# Editing a nanobody against a cyanobacterial Tox-PL-2 domain

The starting design was a 120-residue nanobody set against a Tox-PL-2 domain-containing protein from Cyanophyceae, where it lay across helices and neighbouring loops. Every structure and effect on binding described here is a computed estimate, and none was measured.

Target sequence: MDQIDQQELRQQITSIASRFGDFECEPCADAIEKFLRQQGISGKRIKLYTGSALGLYGNIFHDGLERNISTNGRHQGVIVELDGQEIVFDNIHHEGVERTKWLLNFHCSALDMGGSFHRTEITF

Starting nanobody: EVQLVESGGGLVQAGGSLRLSCAASGFTFSTYLTTWYRQAPGKEREWVAAITTGGRTYYADSVKGRFTISRDNSKNTVYLQMNSLKPEDTAVYYCNVFDYRSRSYDNDYWGQGTQVTVSS

Computed backbone of the complex, before any changes:
């Protein structure tokens, strides 16, 4: 980690993520993870799931961008520690977002009745 | 120049209430994710509550049912109503905003904080 400028590392991840758009969360996360593994840099795959791909559970809405970013109830990104903060990169936020704020962006109306996203984090 | 100014902190007895304000200049809250954080002495800063661009609100488990975040766009101010205060709520409270659409790595702003002290 410390052998790569943190700012340069963040720019390199941003460049990779920029190749992907809406509905491409998995190939984006795959490309970022592959790059980080090649550099010997650890990170985490973070995955969100509404619990179902059916009906309203399939829709994940991004409150800030005011559009759906998933129709199968799933979204994912890659967490990298940069300057003591966990930053999440995905096909939506190419420049990265602090982990708590990233989690707050996403909404599924089917969960308004008391549900929450299932979240998994897997270190690589 | 973007500025956030928190106010409304102070000393309050356990079970009491306070209302914190975060007033913004140089931008409008309606286009940002706004978050309250708090930090007690010797502890890490922790997330407390958030209000999104669309007006959806979220709370940490430790404050659910006691704290309410709200936004008044006409006054360009976000509030944190804190009820049923406990000594454990003693902390400096910080307002933070995040720009969803920024293409800059410097995409959030912090206020200076306001002290809340809850006596038993």
């Amino acid at each position: 980690m410390d052998q790569i400028d943190q700012q340069e590392l963040r720019q390199q991840i941003t460049s990779i993520a920029s190749r992907f758009g809406d509905f491409e969360c998995e190939p984006c996360a795959d490309a970022i993870e592959k790059f980080l593994r090649q550099q010997g840099i650890s990170g985490k795959r973070i995955k969100l799931y509404t619990g179902s791909a059916l009906g309203l559970y399939g829709n994940i809405f991004h409150d800030g961008l005011e559009r759906n970013i998933s129709t199968n109830g799933r979204h994912q990104g890659v967490i990298v520690e940069l300057d003591g903060q966990e930053i999440v990169f995905d096909n939506i936020h190419h420049e990265g977002v602090e982990r708590t704020k990233w989690l707050l962006n996403f909404h599924c109306s089917a969960l308004d009745m008391g549900g929450s996203f299932h979240r998994t984090e897997i270190t690589f | 120049e973007v500025q956030l100014v928190e106010s409304g902190g102070g000393l309050v007895q356990a079970g009491g209430s306070l209302r914190l304000s975060c007033a913004a200049s140089g931008f409008t809250f309606s286009t940002y994710l706004t978050t309250w954080y708090r930090q007690a002495p010797g502890k890490e800063r922790e997330w407390v509550a958030a209000i999104t661009t669309g007006g959806r609100t979220y709370y940490a488990d430790s404050v659910k049912g006691r704290f309410t975040i709200s936004r008044d766009n006409s006054k360009n101010t976000v509030y944190l109503q804190m009820n049923s205060l406990k000594p454990e709520d003693t902390a400096v409270y910080y307002c933070n905003v995040f720009d969803y659409r920024s293409r800059s790595y410097d995409n959030d702003y912090w206020g200076q904080g306001t002290q809340v002290t809850v006596s038993s």

Numbering runs sequentially along each chain, without an antibody scheme. The nanobody's N96 and D108 met target K101 with a hydrogen bond and a salt bridge, while its L33, W47, Y58 and F98 covered the helical surface around target K101 and L104. In CDR2, T52 and R56 engaged target D63. In CDR3, Y100 lay against target H62, G64 and N105, R103 paired with target E95, and Y105 reached target R10, Q11 and T14. Each variant was built from the best design so far, called the parent.

1. Binding was evaluated for F98->A with Y100->F, which together were predicted to hurt it severely. In the parent, F98 had rested on target V97 and K101, and Y100 on target H62, G64 and N105. The variant could not be placed reliably, so it offered no new contacts to inspect. Alanine removes a whole ring whereas phenylalanine removes only a hydroxyl, making F98->A the likelier culprit, though the pair could not show that.

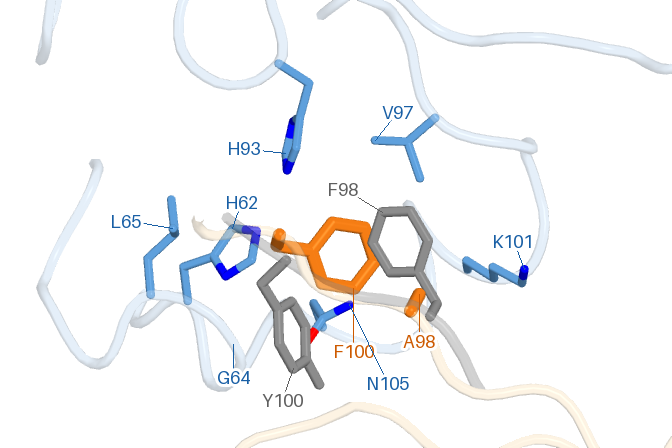
Nanobody edits Y100->F and F98->A near target H62, G64, V97, K101 and N105, with old side chains gray, new ones orange and target residues blue. Here and below, any dashes link polar atoms that lie close in one sampled model; some don't hold up in repeat predictions, and the text doesn't count them.

2. For the variant with T52->N, Y100->E and Y105->P, predicted binding deteriorated sharply. No dependable complex emerged. The edits touched three separate patches: T52 had hydrogen-bonded to target D63, Y100 had covered target H62 and G64, and Y105 had lain along the helix bearing target R10, Q11 and T14. Trading one ring for a charge and another for a backbone-constraining proline could each be costly, but the blame could not be divided.

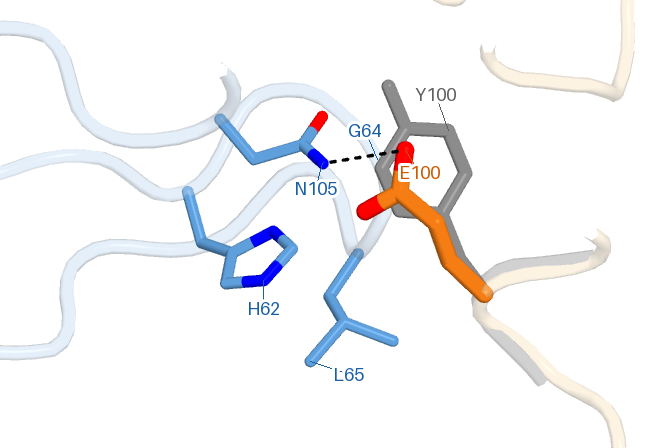
Nanobody edit Y100->E beside target H62, G64, L65 and N105.

3. When Y58->H and R103->T were put into the binder, predicted affinity for the target rose. H58 in CDR2 leaned on target L104, as the tyrosine had. T103 in CDR3 stayed against target E95 but gave up the salt bridge, and the nanobody's R56 gained packing against target D63. These shifts did not obviously explain the gain, and neither edit could claim it alone. Both were carried into the new parent.

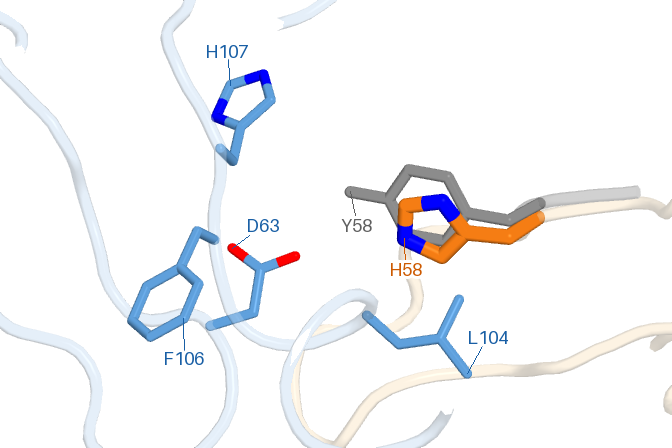
Nanobody edit Y58->H among target D63, L104, F106 and H107.

4. The variant combining T35->Y, N96->A and Y100->V showed far poorer predicted binding. Its position on the target was left uncertain. In the parent, T35 of CDR1 only grazed target L104, N96 hydrogen-bonded to target K101, and Y100 had by now added a hydrogen bond to target N105. The edits introduced bulk at the first site, removed a polar group at the second and took a ring from the third, and any of these might have been responsible.

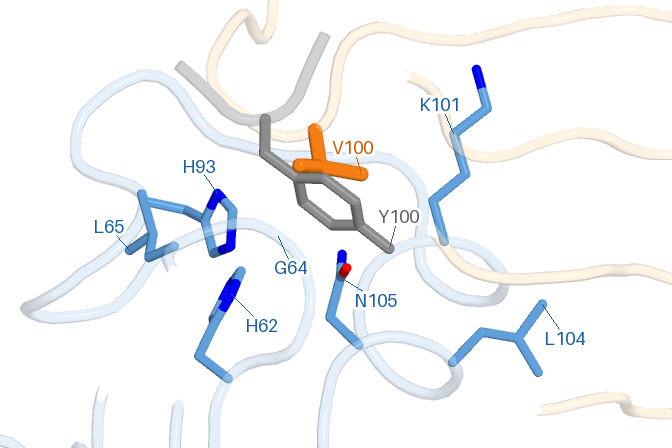
Nanobody edit Y100->V with target H62, G64, L65, H93 and N105 around it.

5. Once R56->S was introduced, the modelled interaction weakened drastically. This CDR2 arginine had formed a salt bridge with target D63 and a hydrogen bond with target H107, lying against both. With serine, the model found no convincing way to seat the nanobody. Since the edit stood alone, the loss belonged to this position, presumably because serine has neither the reach nor the charge to link those two loop residues.

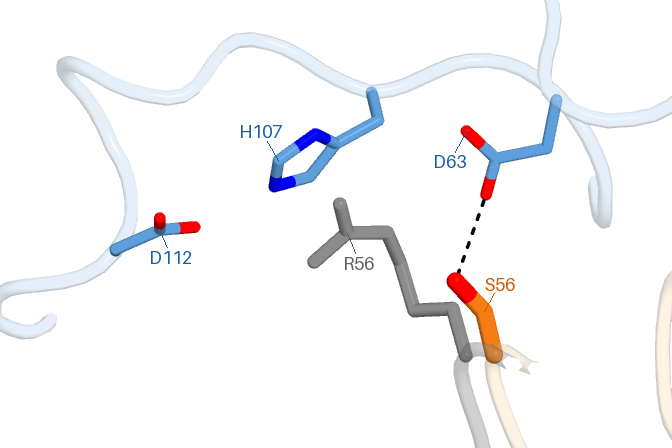
Nanobody edit R56->S near target D63, H107 and D112.

6. Next came Y100->F, R101->I and T103->R, a predicted improvement on the parent. F100 lost the hydrogen bond to target N105 but kept the tyrosine's packing and extended it to target L65, H93 and V97, suggesting that a ring without a hydroxyl settled better here. I101 only brushed target G64 and L65, where the arginine had rested on L65. The restored R103 recovered its salt bridge with target E95, lay against target H94 and hydrogen-bonded to the backbone of target I92. Elsewhere, framework Y37 gained a hydrogen bond to target K101, H58 gained one to the backbone of target L104, and Y105 added packing on target T14. All three edits were kept and shared the credit. F100 was evidently acceptable in this setting, which deepened the suspicion of F98->A in the first variant.

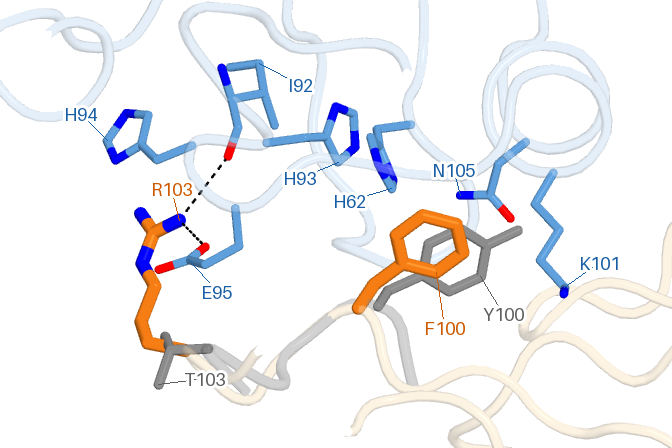
Nanobody edits Y100->F and T103->R with target H62, I92, H93, H94, E95 and N105.

7. D108->W was evaluated alone and was predicted to do great harm to binding. The CDR3 aspartate had supplied the negative charge opposite target K101, and the tryptophan variant yielded no trustworthy arrangement. A large neutral ring cannot replace a salt bridge, and it may also have crowded the other nanobody groups gathered around that lysine.

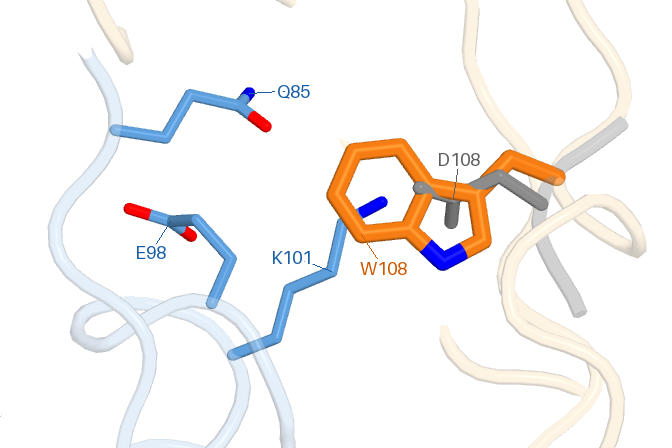
Nanobody edit D108->W near target Q85, E98 and K101.

8. With F100->L, computed binding fell off steeply. Leucine still touched target H62 and N105 but lost target G64, L65, H93 and V97. The hydrogen bonds from Y37 to target K101, H58 to target L104 and R103 to target I92 disappeared too. Being hydrophobic was apparently not enough: the broad, flat ring seemed to fill this site and help hold the surrounding interface in register. The variants carrying glutamate or valine here fitted that reading, although they had other edits.

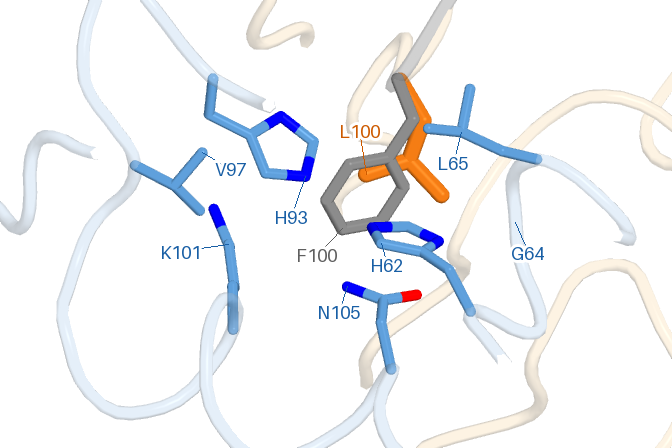
Nanobody edit F100->L amid target H62, G64, L65, H93, V97 and N105.

9. Putting Y105->Q into the binder lowered its predicted affinity. The tyrosine had spanned target R10, Q11, T14 and E95, with a hydrogen bond to T14, whereas glutamine retained only R10. The bond from nanobody Y37 to target K101 was also lost. A flexible amide probably could not match a rigid ring in covering both the helix and the adjacent loop.

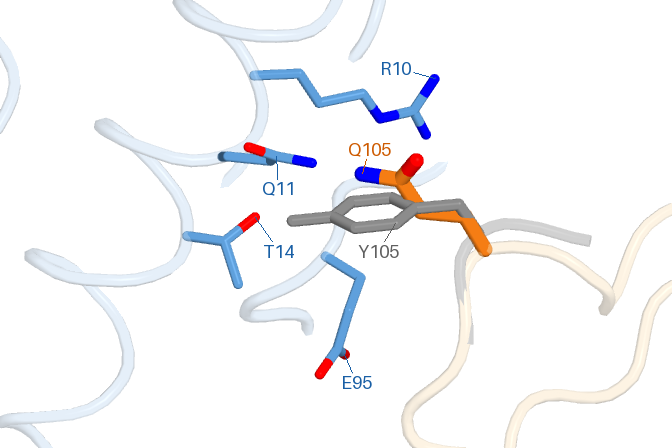
Nanobody edit Y105->Q facing target R10, Q11, T14 and E95.

10. The H58->Y variant, a return to the starting residue, showed poorer predicted binding. Tyrosine still lay on target L104 but lacked the histidine's hydrogen bond to that residue's backbone, and nanobody R103 slipped away from target H94. The smaller ring seemed better able to pack while presenting a nitrogen to the main chain. This isolated a preference for histidine in the current parent, and hinted that it had contributed to the third variant's gain.

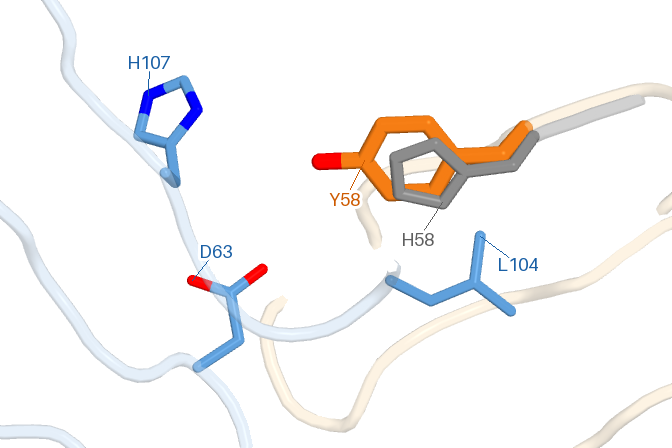
Nanobody edit H58->Y beside target D63, L104 and H107.

11. Once F98->L and Y105->D were introduced, the predicted interaction became much weaker. The model could not settle on a binding mode. Both edits removed rings, one from target V97 and K101 and the other from the patch around target T14. Aspartate might suit target R10, but it would also bring a negative charge near target E95. Losing the tyrosine had already been costly, so the share due to leucine remained unknown.

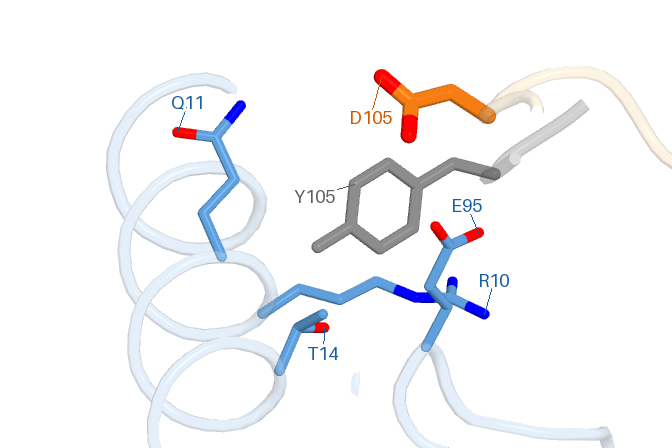
Nanobody edit Y105->D near target R10, Q11, T14 and E95.

12. L33->W with S104->A was a large predicted step back from the parent. L33 in CDR1 had sat against target K101, while S104 in CDR3 made only glancing contact with target E95. No credible placement was found for the variant. Crowding by tryptophan beside the lysine was a plausible cause, but an effect of alanine on the CDR3 loop could not be excluded.

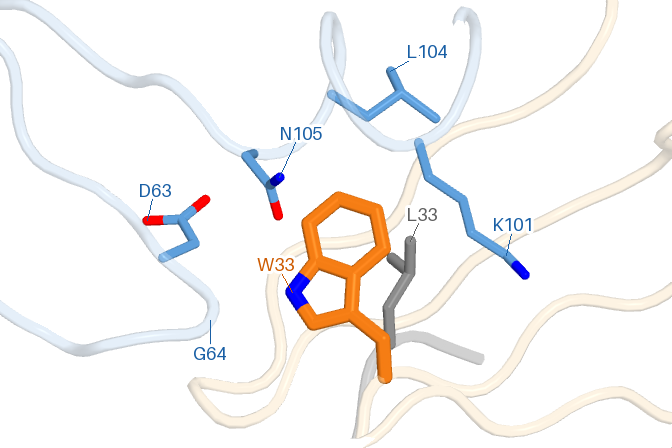
Nanobody edit L33->W among target D63, G64, K101, L104 and N105.

13. Binding was evaluated for G54->A, which was predicted to help. The CDR2 glycine had scarcely reached target D63, and alanine now packed against it, alongside nanobody T52 and R56. The added methyl group probably filled a small gap, and may also have made the loop less flexible. This single edit was carried into the new parent.

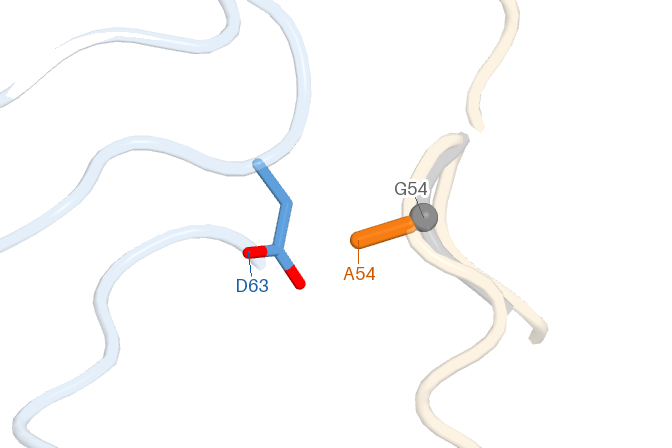
Nanobody edit G54->A next to target D63.

14. For F98->W with S104->R, predicted binding deteriorated greatly. W98 still met target V97 and K101, and R104, like the serine, hardly engaged target E95 despite its complementary charge. The differences lay elsewhere. Nanobody A50 gained contact with target L104, but Y37 lost its hydrogen bond to target K101, R56 its packing on target D63, and R103 its packing on target H94. The larger ring may have nudged the nanobody out of position, though the arginine could also have contributed.

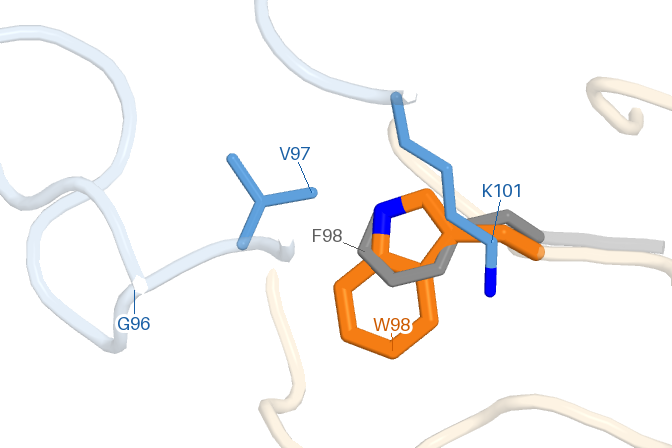
Nanobody edit F98->W near target G96, V97 and K101.

15. When L33->F, N96->F and S104->A went into the binder, expected affinity dropped heavily. The variant had no well-defined position on the target. L33 and N96 had both contacted target K101, so the edits put two rings beside the lysine and removed a hydrogen bond to it. Crowding would fit the earlier L33->W result, but both variants also carried S104->A at the edge of the site, leaving the cause unresolved.

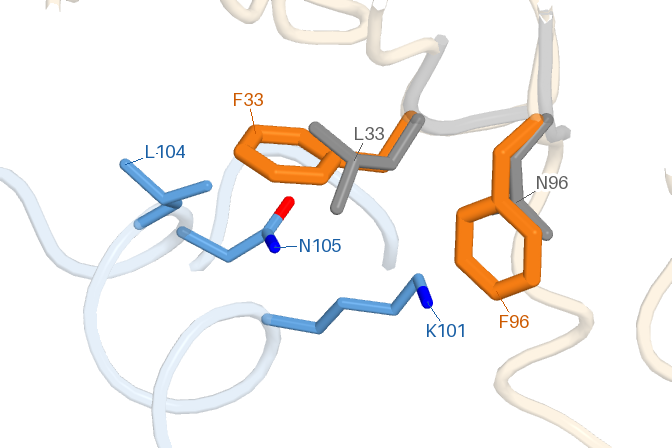
Nanobody edits L33->F and N96->F near target K101, L104 and N105, with the variant laid onto the earlier design's pose.

The best design overall was variant 13, which differed from the start by G54->A, Y58->H, Y100->F and R101->I. It was predicted to bind far better than the starting nanobody, with a confidently modelled interface.

Final nanobody: EVQLVESGGGLVQAGGSLRLSCAASGFTFSTYLTTWYRQAPGKEREWVAAITTAGRTHYADSVKGRFTISRDNSKNTVYLQMNSLKPEDTAVYYCNVFDFISRSYDNDYWGQGTQVTVSS

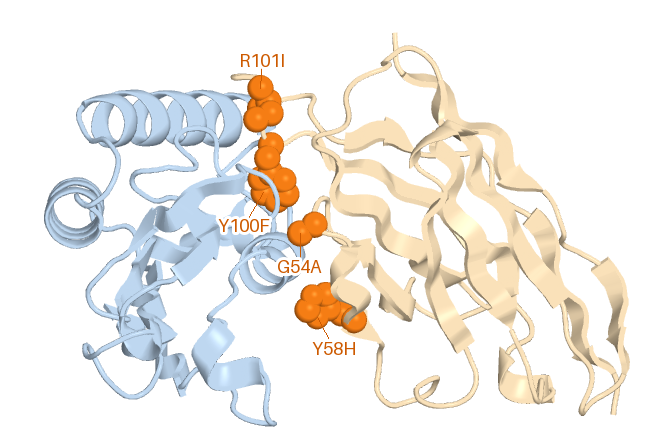
The whole final complex, with the target pale blue, the nanobody pale orange and the side chains that differ from the start as orange spheres.

The predictions favored a binder that surrounded target K101 with an acid at position 108, hydrogen-bonding partners at N96 and Y37, and the packing of L33 and F98. At target D63 they favored a long, positive side chain, R56, supported by T52 and a small methyl group at A54. Target L104 was best met by H58, which both packed and bonded to the backbone, beside framework W47. CDR3 did best with phenylalanine at 100, between target H62, H93, V97 and N105, and tyrosine at 105, against the helix bearing target T14. R103 paired well with target E95, although its contribution was never isolated.

The clearest things to avoid, on these predictions, were giving up the charged residues at binder positions 56 and 108 or the rings at 100 and 105. Variants that added bulk around target K101 or resized F98 also fared badly, but always alongside other edits, so those warnings were less certain.